# Fitting an antibody to a DUF86 protein

The starting design is an antibody Fv that sits across a mostly helical surface of its target, a DUF86 domain-containing protein from Coriobacteriia. All structures and binding outcomes here are computer predictions, not measurements.

Target: MNAKRDDLSRLQEIHDIILQTKRQLRALEFTRSRFCDPDNDEDDLIAEGIMNRVLRVTEEVGRLSDEVSQRYGFEKHAVLGVRNRLAHAYGDVDREIIWAVIEHDFDELLASCALYCEDNGLDLE

Starting design: VH: QVQLQESGPGLVKPSETLSLTCTVSGFSVTEHALHWVRQAPGKGLEWLGVIEYGIMELYNTPFTSRLTISVDTSKNQFSLKLSSVTAADTAVYYCARSDVTVIDHWGQGTLVTVSS VL: EIVLTQSPDFQSVTPKEKVTITCRASQSVNIFLHWYQQKPDQSPKLLIKHANRLESGIPSRFSGSGSGTDFTLTINSLEAEDAATYYCQQSRYFPWTFGQGTKLEIK

This is the structural model for those sequences.
Amino acid sequence: MNAKRDDLSRLQEIHDIILQTKRQLRALEFTRSRFCDPDNDEDDLIAEGIMNRVLRVTEEVGRLSDEVSQRYGFEKHAVLGVRNRLAHAYGDVDREIIWAVIEHDFDELLASCALYCEDNGLDLE
Amino acid sequence: QVQLQESGPGLVKPSETLSLTCTVSGFSVTEHALHWVRQAPGKGLEWLGVIEYGIMELYNTPFTSRLTISVDTSKNQFSLKLSSVTAADTAVYYCARSDVTVIDHWGQGTLVTVSS
Amino acid sequence: EIVLTQSPDFQSVTPKEKVTITCRASQSVNIFLHWYQQKPDQSPKLLIKHANRLESGIPSRFSGSGSGTDFTLTINSLEAEDAATYYCQQSRYFPWTFGQGTKLEIK
Repeated sequence: MNAKRDDLSRLQEIHDIILQTKRQLRALEFTRSRFCDPDNDEDDLIAEGIMNRVLRVTEEVGRLSDEVSQRYGFEKHAVLGVRNRLAHAYGDVDREIIWAVIEHDFDELLASCALYCEDNGLDLE
Repeated sequence: QVQLQESGPGLVKPSETLSLTCTVSGFSVTEHALHWVRQAPGKGLEWLGVIEYGIMELYNTPFTSRLTISVDTSKNQFSLKLSSVTAADTAVYYCARSDVTVIDHWGQGTLVTVSS
Repeated sequence: EIVLTQSPDFQSVTPKEKVTITCRASQSVNIFLHWYQQKPDQSPKLLIKHANRLESGIPSRFSGSGSGTDFTLTINSLEAEDAATYYCQQSRYFPWTFGQGTKLEIK
């Protein structure tokens, strides 16, 4: 596939994972405290699933072309740092840092995806 | 069709709690991040905090100890409580919503005066 | 906290003139800089989102440019109704912050 098709596929995945994760967090009322300091096995398992969602998003962001990343404001170096920590030291990752990606970076990524779609006449529904 | 409307007392005594409600229509309080912003008379805009139902609630640093934002999904409302108010908290208070990273709709604003 | 510094604080302008307002961020906010118009006794109104994207229903005489730390709002041919205070606002980092405002008056 050429670089533009690869970028679109990655942006679609980023968009879909973020929206699904936010919908599920909302439906479960899965708060920061439940994520960072679970007090039961179910919450601990859900928190691991959410960390996997963040890992997948950071992997896709890291694979975007430099052209798309620079033009639409994807911050690959910061996101890649989180991805590398999750991929190599999963159990040692500070959950507060991972939750900060959800609170601060997810909406920035969604906005960047929307701007790409607006410029190219696309819809990532 | 999207509308936000602030309501609550216009006068609050010092040391008491300022309490405001924002009633929204044209969308659900669960669909967007919801903000409170204030503006002291003759001054600029000051962001107070945000709530995104089921995801986050964040407050501006000076307010972390005395500000609470909450959502009532059954009434399609969200609210602000600011404790231990002083004359410095006299301002027009706006509720607002954001579409991802952009505040795109604002309420009319309501003046709250903190006075003895 | 990201400090947004607008220039000028105040400008008295003649109708039909081009007006330029600048906003400088204390660190990069990428493209997450927005412009609002506030007329007396009214709530703010979104003009420009993401540095250069005109909001629906806003006259085309308004435009925005910039990225990173330096941003500009331009009114190409000022109308009397454009007398207002203009704010830049960043949404890249919490807490979200506004510039101090630029007041435009008609001569």

Numbering runs sequentially along each chain, and antibody residues are marked heavy or light. Heavy CDR-H2 lies against target K22, L25, R26 and E103, while CDR-H3 rests on target D107 and A111. The light chain covers target H104 and L115 and forms salt bridges with target E75, E108, E118 and D119.

Each round makes a mutation in the reference, the best design so far.

## Hydrophobic contacts in CDR-L3 and CDR-H2

Round 1 tries light F94S, and predicted binding is much weaker. The phenylalanine lies against target H104, and with serine the model cannot place the antibody reliably. A small polar side chain probably cannot replace the ring's broad contact.

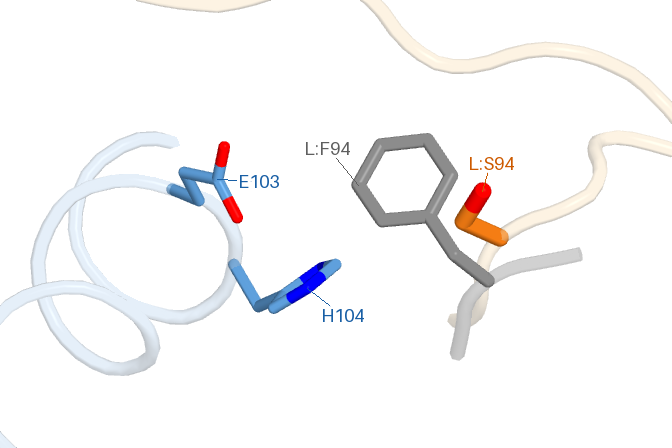
Light F94S near target E103 and H104, with the old side chain gray, the new one orange and target residues blue. Here and below, any dashes link polar atoms that lie close in one sampled model; a bond that most other predictions lack is treated as absent in the text.

With heavy I55M, round 2 is expected to give a much weaker binder. The isoleucine nestles against target K22 and L25, while the methionine variant has no dependable pose. Both side chains are hydrophobic, so isoleucine's compact, branched shape may be what matters.

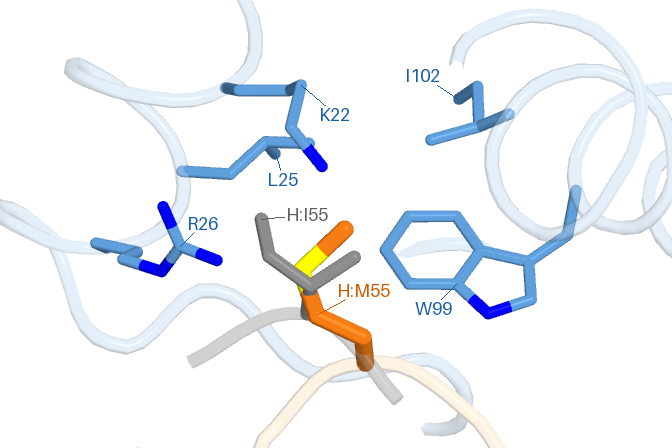
Heavy I55M among target K22, L25, R26, W99 and I102.

## Hydrogen bonds and salt bridges on both chains

In round 3, heavy T30D makes predicted binding much weaker. The threonine hydrogen-bonds to target R26 through its own backbone. Aspartate might seem a natural partner for that arginine, but the variant's placement is uncertain, and the contacts do not explain the loss.

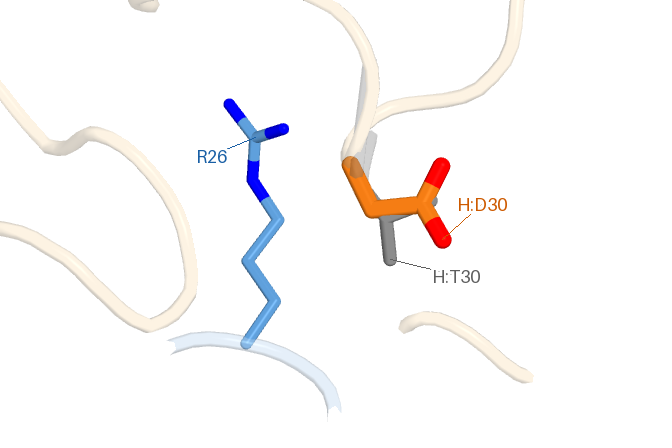
Heavy T30D beside target R26.

Round 4 brings light R92K, and predicted binding is much stronger. Lysine keeps the salt bridges that arginine makes with target E75 and E108, and its smaller charged tip may fit between them more easily. Elsewhere, heavy Y53 trades a hydrogen bond with target E29 for one from its backbone to target R26, and light N30 loses its bond to the backbone of target G73. This variant becomes the reference.

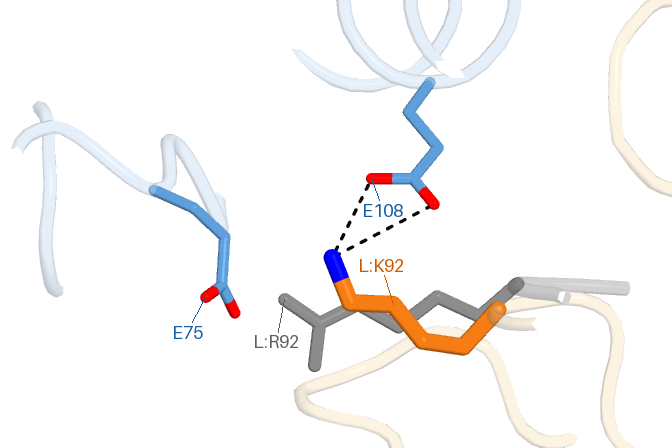
Light R92K with target E75 and E108.

Heavy Y53D, in round 5, is expected to be a far weaker binder. The tyrosine's backbone bonds to target R26, whereas aspartate keeps no consistent contact with the target. Losing the ring, or adding an acid in the region of target E29, may displace the loop.

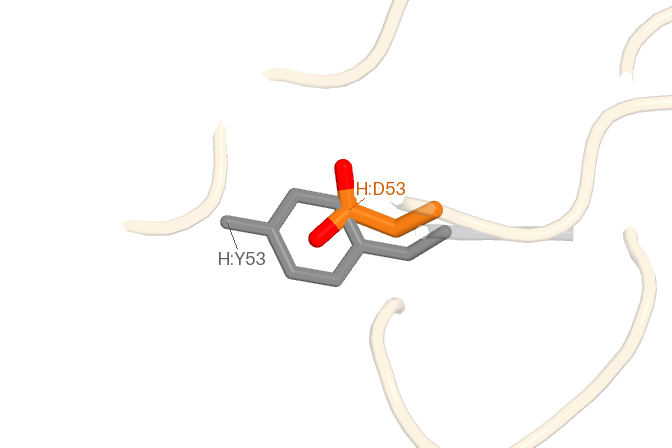
Heavy Y53D, with the old binder laid onto the new pose and no target residue close enough to draw.

Predicted binding is far weaker with light N30Q in round 6. The asparagine touches target G73 and hydrogen-bonds to target E75, but glutamine leaves the complex poorly defined. It offers the same amide one carbon farther out, which suggests that reach matters against this target loop.

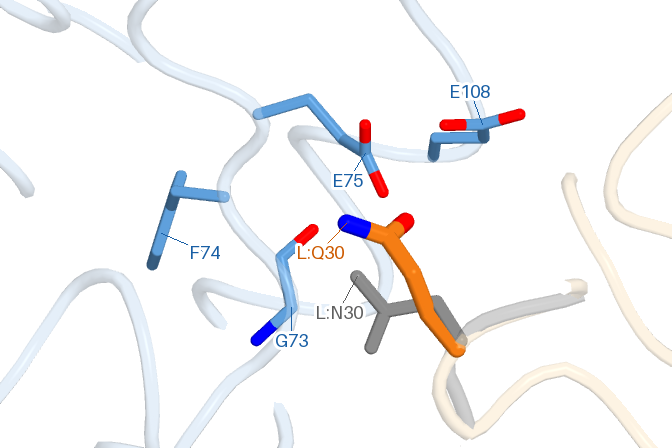
Light N30Q laid onto the earlier pose, near target G73, F74, E75 and E108.

Round 7 tests light R53D, giving much weaker predicted binding. The arginine lies along target L115 and pairs with target E118 and D119. No reliable pose emerges for aspartate, which would presumably turn that attraction into repulsion.

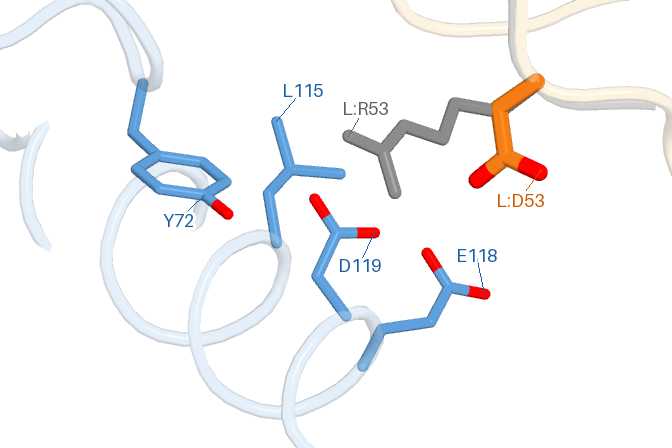
Light R53D laid onto the earlier pose, near target Y72, L115, E118 and D119.

## CDR-H2 along the helix bearing target L25

Heavy I55E follows in round 8 and is expected to be a much weaker binder. In the reference, isoleucine contacts target K22, L25 and R26; with glutamate, the model finds no convincing arrangement. Together with the methionine result, this suggests that the site needs a well-shaped hydrophobic partner despite its positive charges.

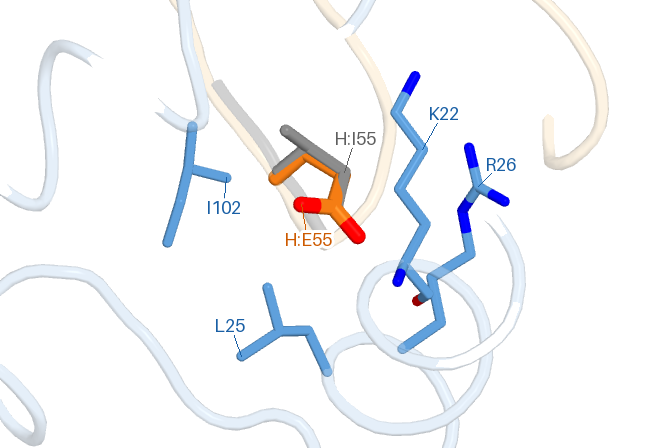
Heavy I55E laid onto the earlier pose, near target K22, L25, R26 and I102.

For heavy G54E in round 9, predicted binding is much weaker. Glycine only grazes target L25 and R26, and the glutamate variant cannot be positioned with confidence. A long acidic side chain may sit badly beside target L25 and E29.

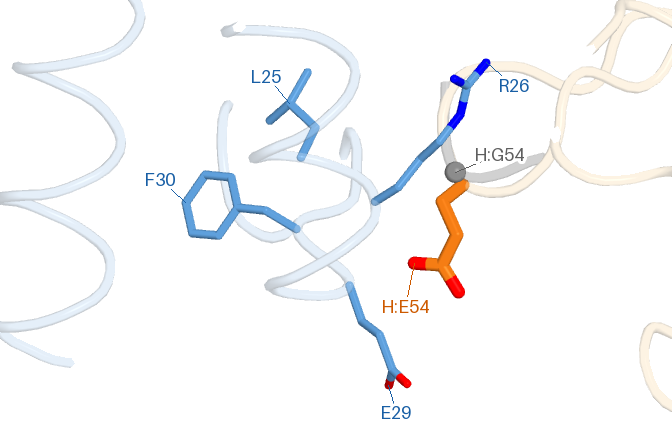
Heavy G54E beside target L25, R26, E29 and F30.

## The second CDR of each chain

Round 10 introduces light H50W, and predicted binding is about the same. Histidine contacts target L115, and tryptophan reaches target A111 as well. Heavy T30 gains a bond to target R26 and heavy Y53 shifts from that residue to target E29, but heavy V100 loses target D107 and heavy T101 loses target A111. These changes may cancel out. The reference keeps its histidine.

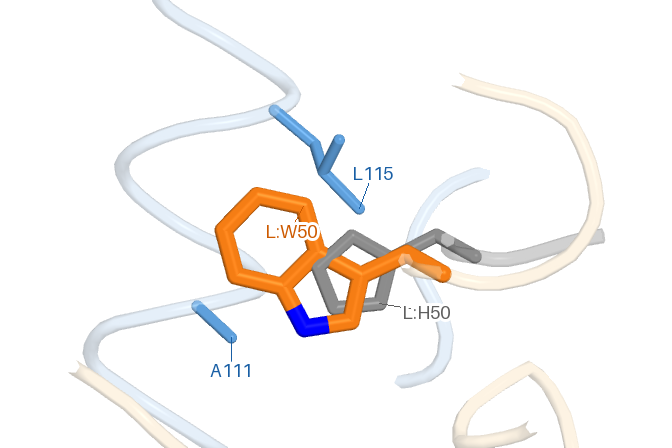
Light H50W with target A111 and L115.

Heavy L58V makes predicted binding weaker in round 11. Leucine just brushes target E103 and H104, while the shorter valine holds no lasting contact. Even that light touch may be useful.

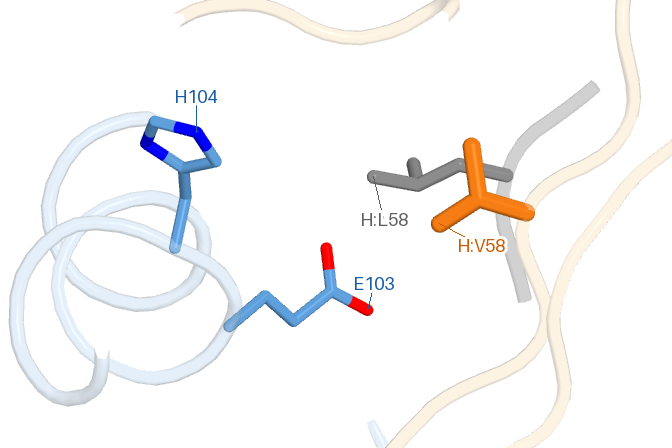
Heavy L58V near target E103 and H104.

In round 12, heavy G54P is expected to give a stronger binder. Where glycine hardly meets the target, proline presses against target L25, R26, E29, F30 and T31. Heavy Y53 gives up its backbone bond to target R26 to touch and hydrogen-bond with target E29, and the backbone of heavy T30 bonds to target R26.

Unlike glutamate, proline is compact and uncharged, so it probably fills the space comfortably, and it may also stiffen the loop. It joins light R92K in the reference.

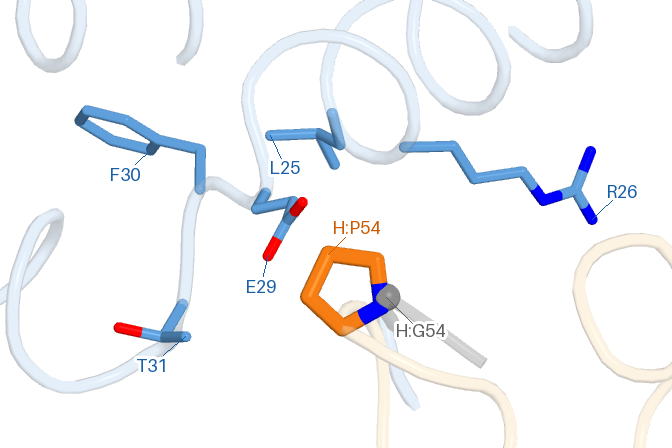
Heavy G54P among target L25, R26, E29, F30 and T31.

## CDR-L1 and CDR-H3

Round 13 tries light N30E, and predicted binding is far weaker. Asparagine hydrogen-bonds to target E75, while the glutamate variant yields no trustworthy pose. Like glutamine, it may be too long, and it would also bring a negative charge toward an acidic patch.

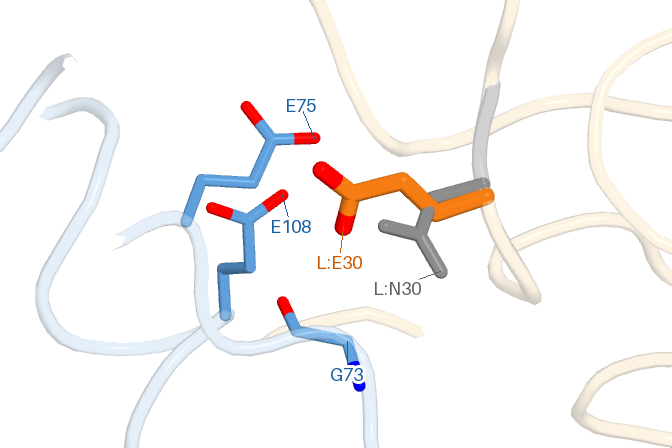
Light N30E laid onto the earlier pose, near target G73, E75 and E108.

With heavy V100L in round 14, predicted binding is stronger. Leucine meets target D107, L110 and A111 just as valine does, perhaps filling the space more fully. Nearby, heavy E57 gains a backbone hydrogen bond to target E103, heavy L58 settles against that same residue, and heavy T101 shifts from target A111 to E108. Heavy I55 loses a backbone bond to target W99. The mutation is carried forward.

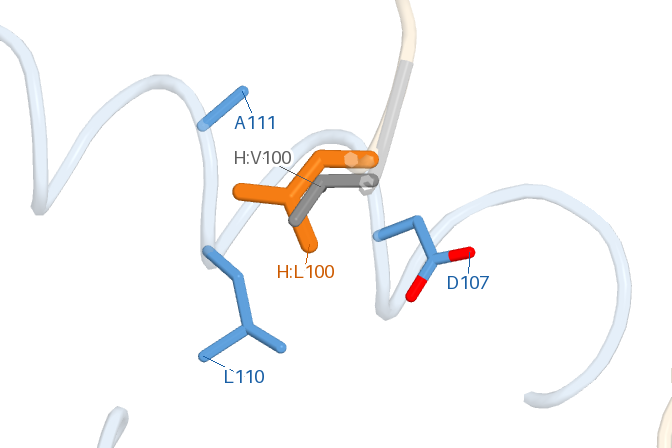
Heavy V100L with target D107, L110 and A111.

## The whole interface

The best design of the series combines light R92K + heavy G54P + heavy V100L. Its interface is modelled with confidence, and it is expected to be a much stronger binder than the start.

Final design: VH: QVQLQESGPGLVKPSETLSLTCTVSGFSVTEHALHWVRQAPGKGLEWLGVIEYPIMELYNTPFTSRLTISVDTSKNQFSLKLSSVTAADTAVYYCARSDLTVIDHWGQGTLVTVSS VL: EIVLTQSPDFQSVTPKEKVTITCRASQSVNIFLHWYQQKPDQSPKLLIKHANRLESGIPSRFSGSGSGTDFTLTINSLEAEDAATYYCQQSKYFPWTFGQGTKLEIK

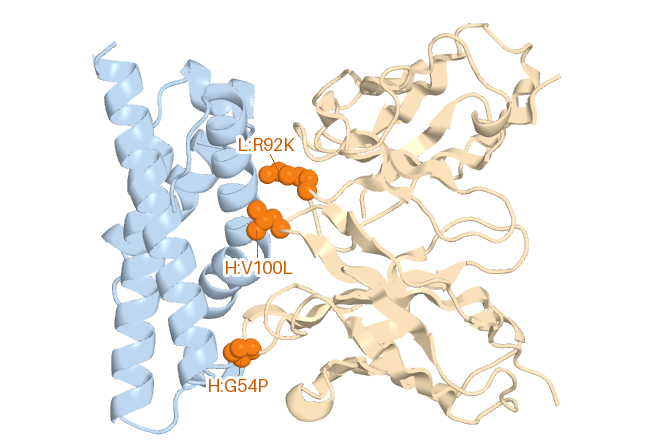
The final complex, with the target pale blue, the binder pale orange and side chains that differ from the start as orange spheres.

The predictions favor closely fitted nonpolar side chains on the heavy chain: proline at heavy 54 and isoleucine at heavy 55 against target L25 and R26, leucine at heavy 58 by target E103, and leucine at heavy 100 over target L110 and A111. They also favor keeping the rings of heavy Y53 and light F94.

The target's acids appear to want positive partners, with lysine at light 92 for target E75 and E108, and arginine at light 53 for target E118 and D119. Light 30 does best with asparagine's short, neutral amide, and extra bulk at light 50 brings no predicted gain.

The predictions argue against acids at heavy 30, 53, 54 and 55 or light 30 and 53, even where a target arginine is close. They also disfavor longer, flexible side chains at heavy 55 and light 30, and smaller ones at heavy 58 and light 94.